The site on the YprB ribonuclease H-like domain-containing protein posed a mixed chemical problem. Its strands and neighbouring helices placed acidic side chains among hydrophobic ones, so a nanobody had to cover nonpolar surface without stranding charged groups.

Target sequence: MDIETTGFIGRSYPTVVGIAVDFPGDWFVEQLVGADITADAIRHVLEGVTTVYTFNGAGFDLPYLAWKPGVDLRRSLDHRDLMQWCRRAGLRGGLKRIEKSLGIQRSLPDVDGYDAVLLWQKYINEQSKDALDLLLEYNRADVENLYVLRNMLEGNHNWR

Starting nanobody: QVQLQESGGGLVQAGGSLRLSCAASGTISSFSNVGWYRQAPGKEREFVATIRRGGNIFYADSVKGRFTISRDNAKNTVYLQMNSLKPEDTAVYYCAVGKYTFGYNPDLADYWGQGTQVTVSS

This is the structural model for those sequences.
């Protein structure tokens, strides 16, 4: 799971909630956007889920969603923070640095969290669907790479 | 590109039933979001029902318990069974798909059908 916001807790709101959902023999990314980001919608997407994986979600994503839209996933799900797991495995830096060290390919390597804020503003202020599509692609790239990273950490004996 | 074609619309009396079909020219199982939206005259297009790639189903509150979405991946077709129809259900019904977007918001759909008219008389 990975979220996009207009800023930090206090004077912002969530813009995208991306979730890689794992099934027998398949997986795909779900995204909730803008006004669709409600406590009930998030709970519905996570129906039957027992474990959520994030990168630094203990420090940001989970406290944020508990503040707005008011869903505390820490109380209902087992949380596994891939940033903490990477640190225990001797993998250091942010997600992009760890991806590079592991040979994980990244879509949109030149787009960052500040660019994601600007893309949302362009969508809202200029009705730019292209800006929204790029924001969704950015969020999806992060979520897909978290799924790849989790699988690599689980599949490598030295990193367990 | 995916092309979507709706069918099964028409005129029906209140309390009646209709089954809408949406045939796709591509594989719909590759989309995260396959669903139905509707637009009444002078209103914005609104969410009706969606089925996710994993099989989870969402309904608008106004249709919950009356409408059933399903899909047949072998036929590349999505269905909307509409029971206990009300005059308020009168609209053009649209099939839509989204690749990675779970959407109550119609702006998030990637491909749309042409629509089929449903008219419910009192």
């Amino acid at each position: 799971m990975d979220i996009e916001t207009t800023g930090f807790i206090g004077r912002s709101y969530p813009t995208v909630v991306g979730i890689a959902v794992d099934f027998p023999g398949d997986w795909f990314v779900e995204q909730l956007v803008g006004a669709d980001i409600t406590a009930d919608a998030i709970r519905h997407v996570l129906e039957g889920v027992t474990t959520v994986y994030t990168f630094n979600g203990a420090g940001f994503d989970l406290p944020y969603l508990a503040w707005k839209p008011g869903v505390d996933l820490r109380r209902s799900l087992d949380h596994r923070d891939l940033m903490q797991w990477c640190r225990r495995a001797g993998l250091r830096g942010g997600l992009k640095r760890i991806e590079k060290s592991l040979g994980i390919q990244r879509s949109l390597p030149d787009v960052d969290g500040y660019d994601a804020v600007l893309l949302w503003q362009k969508y809202i202020n200029e009705q730019s669907k292209d800006a929204l599509d790029l924001l969704l692609e950015y969020n999806r790239a992060d979520v897909e790479n978290l799924y790849v990273l989790r699988n690599m950490l689980e599949g490598n004996h030295n990193w367990r | 590109q995916v092309q979507l074609q709706e069918s099964g619309g028409g005129l029906v009396q209140a309390g009646g039933s209709l089954r809408l079909s949406c045939a796709a020219s591509g594989t719909i199982s590759s989309f995260s979001n396959v669903g139905w939206y509707r637009q009444a005259p002078g209103k914005e297009r609104e969410f009706v029902a969606t089925i996710r790639r994993g099989g989870n189903i969402f309904y608008a509150d106004s249709v919950k318990g009356r409408f059933t979405i399903s899909r047949d991946n072998a036929k590349n077709t999505v269905y909307l069974q509409m029971n206990s129809l009300k005059p308020e259900d009168t609209a053009v019904y649209y099939c839509a798909v989204g690749k990675y977007t779970f959407g109550y918001n119609p702006d998030l759909a990637d491909y749309w059908g042409q629509g089929t008219q449903v008219t419910v008389s009192s």

Numbering runs sequentially along each chain, not by an antibody scheme. All structures and outcomes were model predictions, untested by experiment. Edits always refer to the binder, and each design was compared with the working design, the best up to that point.

## Design 1

In F58→Y + T101→N, the CDR2 phenylalanine had rested against target H44, and the CDR3 threonine had grazed target Q31 and L136. Predicted binding was far looser than for the starting nanobody. No reliable pose emerged, leaving the cause unresolved.

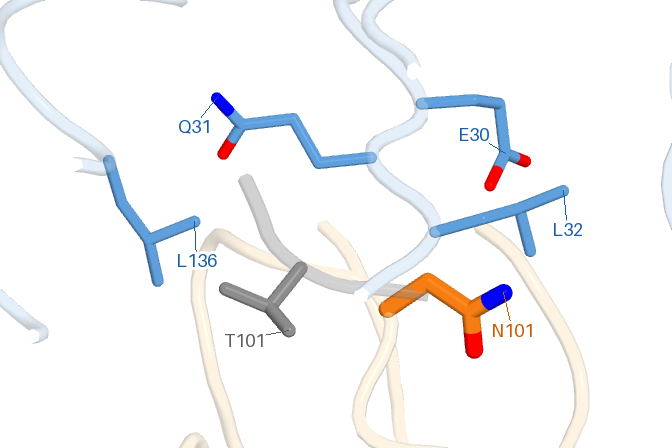
T101→N near target Q31 and L136, with the old side chain gray, the new one orange and target residues blue. These views use one predicted model apiece and draw its polar contacts as dashes; only those that persist from model to model count as bonds in the text.

## Design 2

G54→Y + Y100→K replaced a CDR2 glycine skimming target F23 and F28 and a CDR3 tyrosine lying against target V29 and R140. Predicted affinity trailed the working design's by far. The complex could not be placed reliably, though a lysine near R140 might have been repelled.

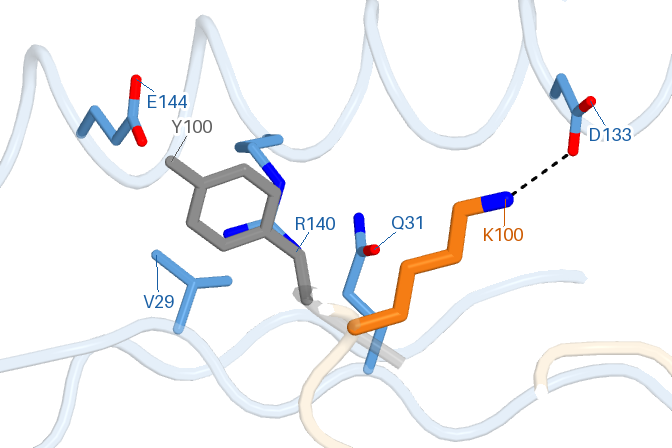
Y100→K with target V29, D133 and R140.

## Design 3

T101→L + Y104→K altered the threonine near target Q31 and a CDR3 tyrosine that leaned on target D36 and made a backbone hydrogen bond to it. The model suggested a much worse binder, with no trustworthy geometry to implicate either edit.

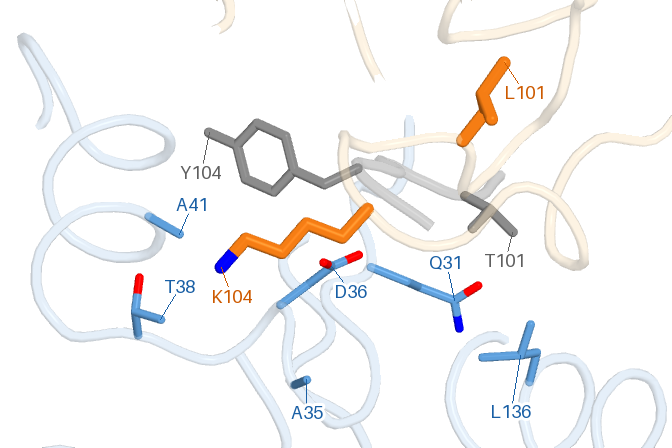
T101→L + Y104→K laid onto the earlier pose, near target Q31, D36 and L136.

## Design 4

Y100→Q + T101→N put amides at the positions facing target V29 and R140, and Q31 and L136, respectively. Computed affinity turned out far lower. The binding mode was uncertain, but losing the ring's broad surface may have contributed.

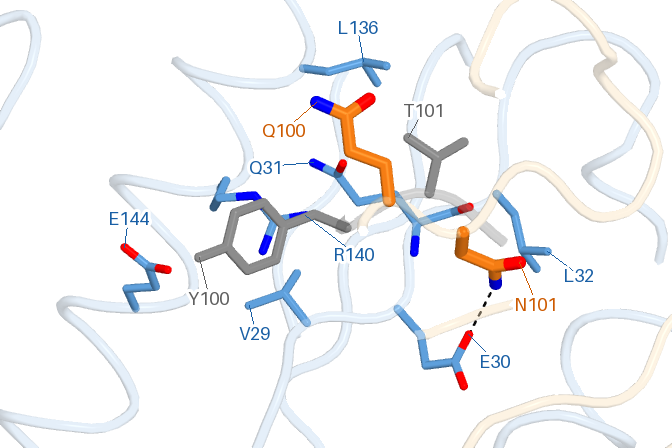
Y100→Q + T101→N with target V29, Q31, L136 and R140.

## Design 5

R52→I + G103→R removed a CDR2 salt bridge to target E30 and enlarged a CDR3 glycine that brushed target D36. Binding was predicted to be much looser. Without a dependable pose, the lost charge pair and the added bulk could not be told apart.

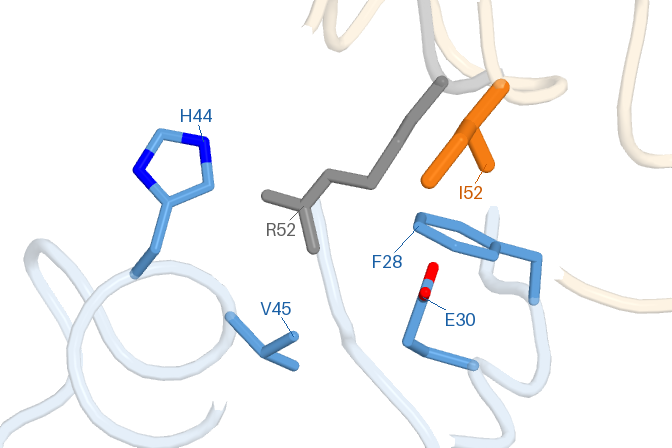
R52→I with target E30, H44 and V45.

## Design 6

I57→L + N105→L changed a CDR2 isoleucine whose backbone hydrogen-bonded to target H44 and a CDR3 asparagine lightly touching target D36 and Y123. Modelled affinity fell well short of the working design's. No credible complex was found to explain why.

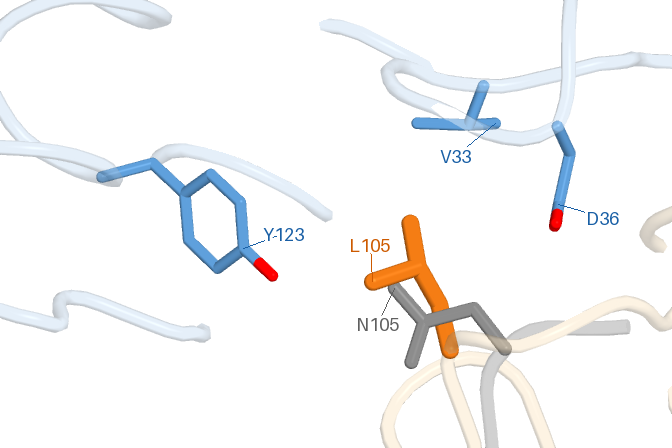
N105→L with target V33, D36 and Y123.

## Design 7

F58→L + Y100→M exchanged the rings against target H44 and against V29 and R140 for nonaromatic hydrophobes. This was probably a much worse binder, by prediction. Its pose was unresolved, but hydrophobicity alone seemed insufficient at one or both positions.

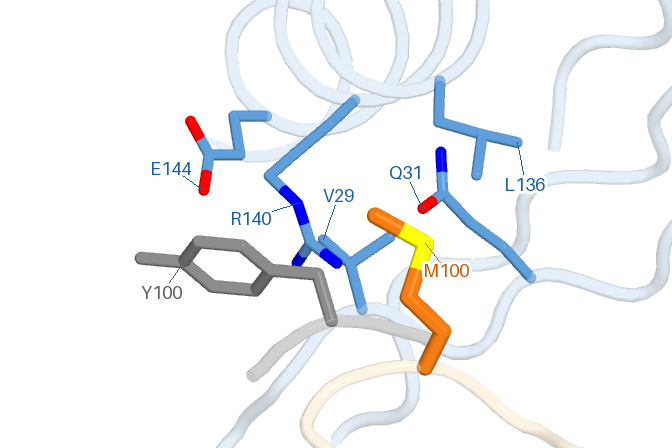
Y100→M with target V29, L136 and R140.

## Design 8

G103→I + Y104→K changed the glycine skirting target D36 and the tyrosine resting on it. Predicted affinity came out higher, and this became the working design.

K104 lay against D36, while I103 made no persistent target contact. A positive charge may have suited this acidic patch, and isoleucine may have restricted the loop. Y104→K had also appeared in design 3, however, so it did not ensure a gain.

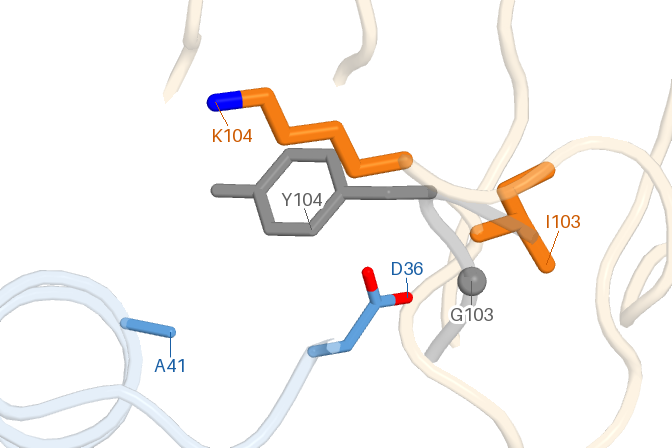
G103→I + Y104→K with target D36 and A41.

## Design 9

In F102→Y + L108→R, both in CDR3, the phenylalanine had covered target L32 and bonded backbone to backbone with Q31, and the leucine had met target V33. Predicted binding was far looser. The pose was indeterminate, and neither edit could be singled out.

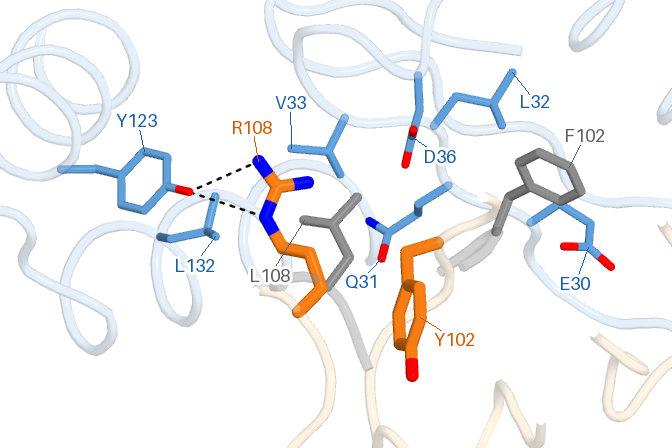
F102→Y + L108→R with target Q31, L32 and V33.

## Design 10

F58→H + Y100→Q + N105→R replaced the ring on target H44, a tyrosine now touching target R140 and pairing with Q31's backbone, and an asparagine with a backbone hydrogen bond to target D36. Expected affinity lagged far behind the working design's. As after every earlier replacement of F58 or Y100, the model found no convincing pose.

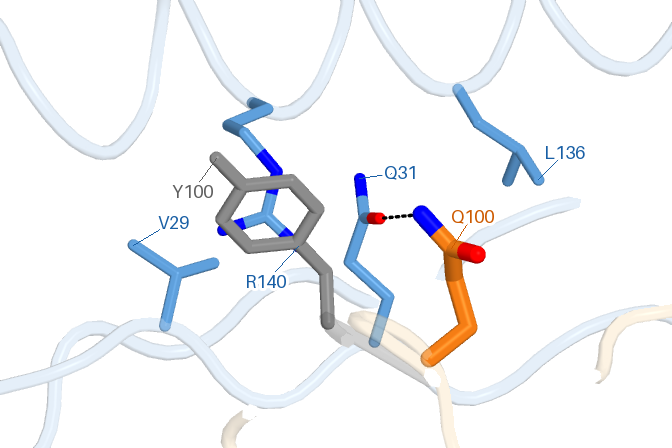
Y100→Q with target V29, Q31 and R140.

## Design 11

I57→E + L108→H altered a residue now only grazing target H44 and the leucine on target V33. The predicted change was about neutral, and the edits were not kept.

H108 retained V33 and added a hydrogen bond to target D36, while E57 stayed peripheral. The new bond may merely have repaid the cost of shedding water.

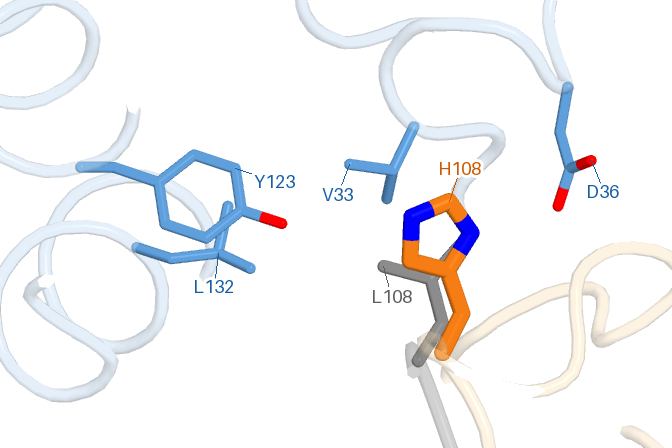
L108→H with target V33 and D36.

## Design 12

R52→Y + I57→T replaced the arginine that formed a salt bridge with target E30 and touched V45, bonding to its backbone, along with the isoleucine beside target H44. Computed affinity turned out far higher, and both edits were carried forward.

Y52 spread across target E30, H44 and V45, while T57 only brushed H44 and E47. Binder R53 gained a backbone hydrogen bond to E30, N56 bonded to E47's backbone, and F58 reached target D40, although Y100 and N105 lost backbone bonds. The salt bridge was thus dispensable, perhaps because a broad ring seated CDR2 better.

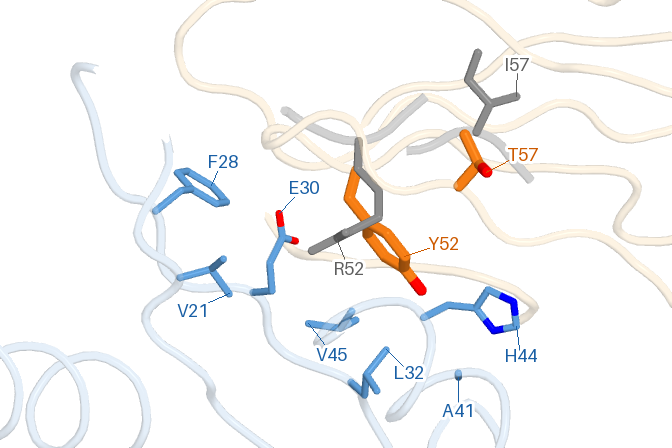
R52→Y + I57→T with target E30, H44 and V45.

## Design 13

F31→I + K104→Y + D107→P changed a CDR1 ring grazing target F28, the lysine whose backbone bonded to target D36, and a CDR3 aspartate that hydrogen-bonded to target Y123 and touched K129. Binding was predicted to be far looser.

Y104 kept the backbone bond, but I31 had no lasting contact and P107 lost the Y123 bond. Binder T101 gained contacts, whereas S32 left target F28 and E30, and R53 lost its salt bridge to target D26. The cost therefore appeared to spread across the loops.

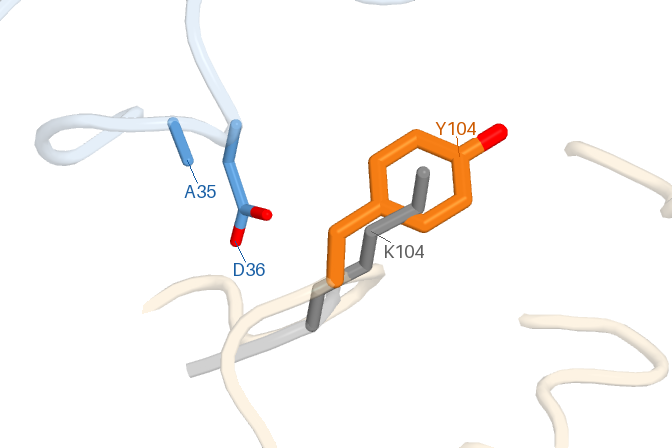
K104→Y with target A35 and D36.

## Design 14

Y52→F + G54→T + T101→I edited the ring over target E30, H44 and V45, the glycine near target F23 and E30, and a threonine now hydrogen-bonded to target E30 and Q31's backbone. Predicted affinity exceeded the working design's, and all three edits were retained.

F52 kept H44 and V45, T54 met target F28, and I101 lay along E30, Q31 and L32, pairing with Q31's backbone. Added nonpolar contact plausibly outweighed losses that included binder S32 on F28 and F58 on target A41, though no edit was isolated.

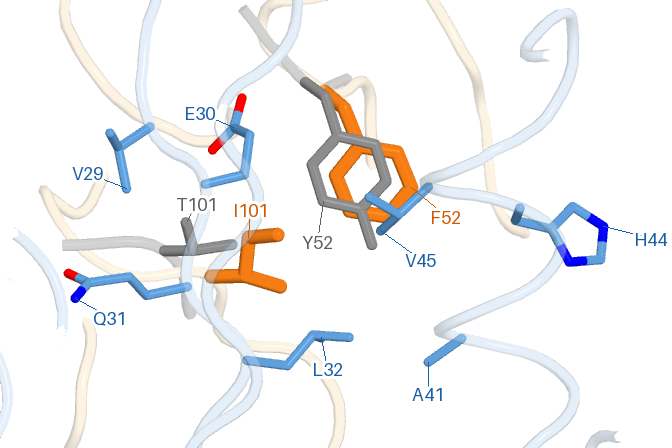
Y52→F + T101→I with target Q31, L32, H44 and V45.

## Design 15

F52→M + I101→H replaced the ring on target H44 and V45 and the isoleucine along target E30 to L32. The prediction was a much worse binder.

M52 touched E30 and V45 but not H44, and H101 shifted to target L136, losing the Q31 backbone bond. Despite new contacts elsewhere, binder N56, F58 and Y100 lost their holds on target E47, D40 and D133, suggesting that both loops had slipped.

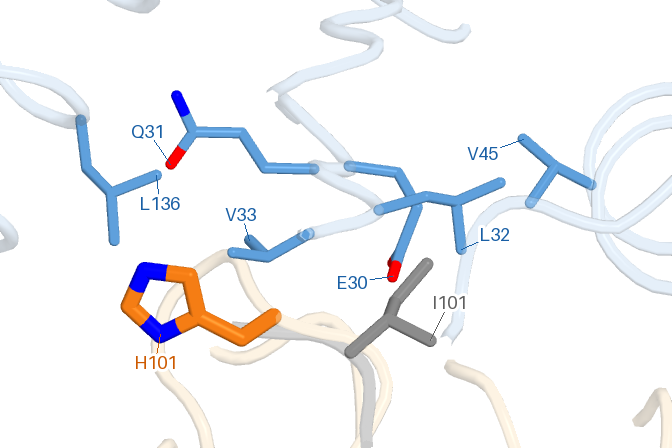
I101→H with target Q31, L32 and L136.

## The resulting nanobody

Design 14 was the best overall, with a confidently modelled interface and far better predicted binding than the start. It carried R52→F, G54→T, I57→T, T101→I, G103→I and Y104→K.

Final nanobody: QVQLQESGGGLVQAGGSLRLSCAASGTISSFSNVGWYRQAPGKEREFVATIFRTGNTFYADSVKGRFTISRDNAKNTVYLQMNSLKPEDTAVYYCAVGKYIFIKNPDLADYWGQGTQVTVSS

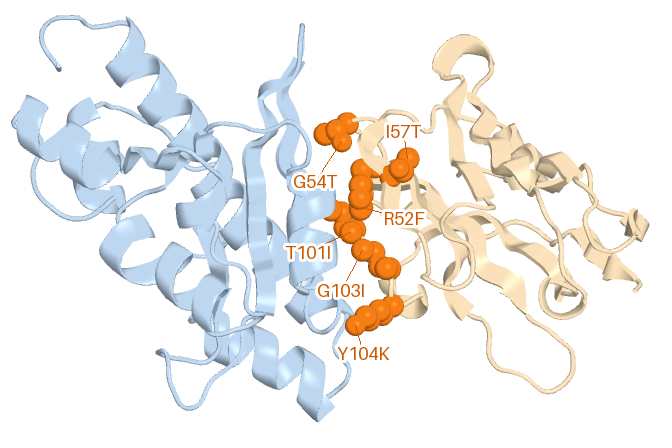
The final complex, with the target pale blue, the binder pale orange and side chains differing from the start as orange spheres.

Because edits always came in groups, individual preferences remained inferences. In CDR2, the predictions favored an aromatic ring at 52 over target H44 and V45, arginine at 53 for target D26, threonine at 54 against F28, asparagine at 56 for the backbone around E47, and phenylalanine at 58 on D40 and H44. In CDR3, they favored tyrosine at 100 by target D133 and L136, isoleucine at 101 along the Q31 strand, I103 with K104 at D36, and leucine at 108 on V33, where histidine was also tolerated. They disfavored the combinations that replaced F58 or Y100, removed the ring at 52, or put asparagine, leucine or histidine at 101, proline at 107 or arginine at 108.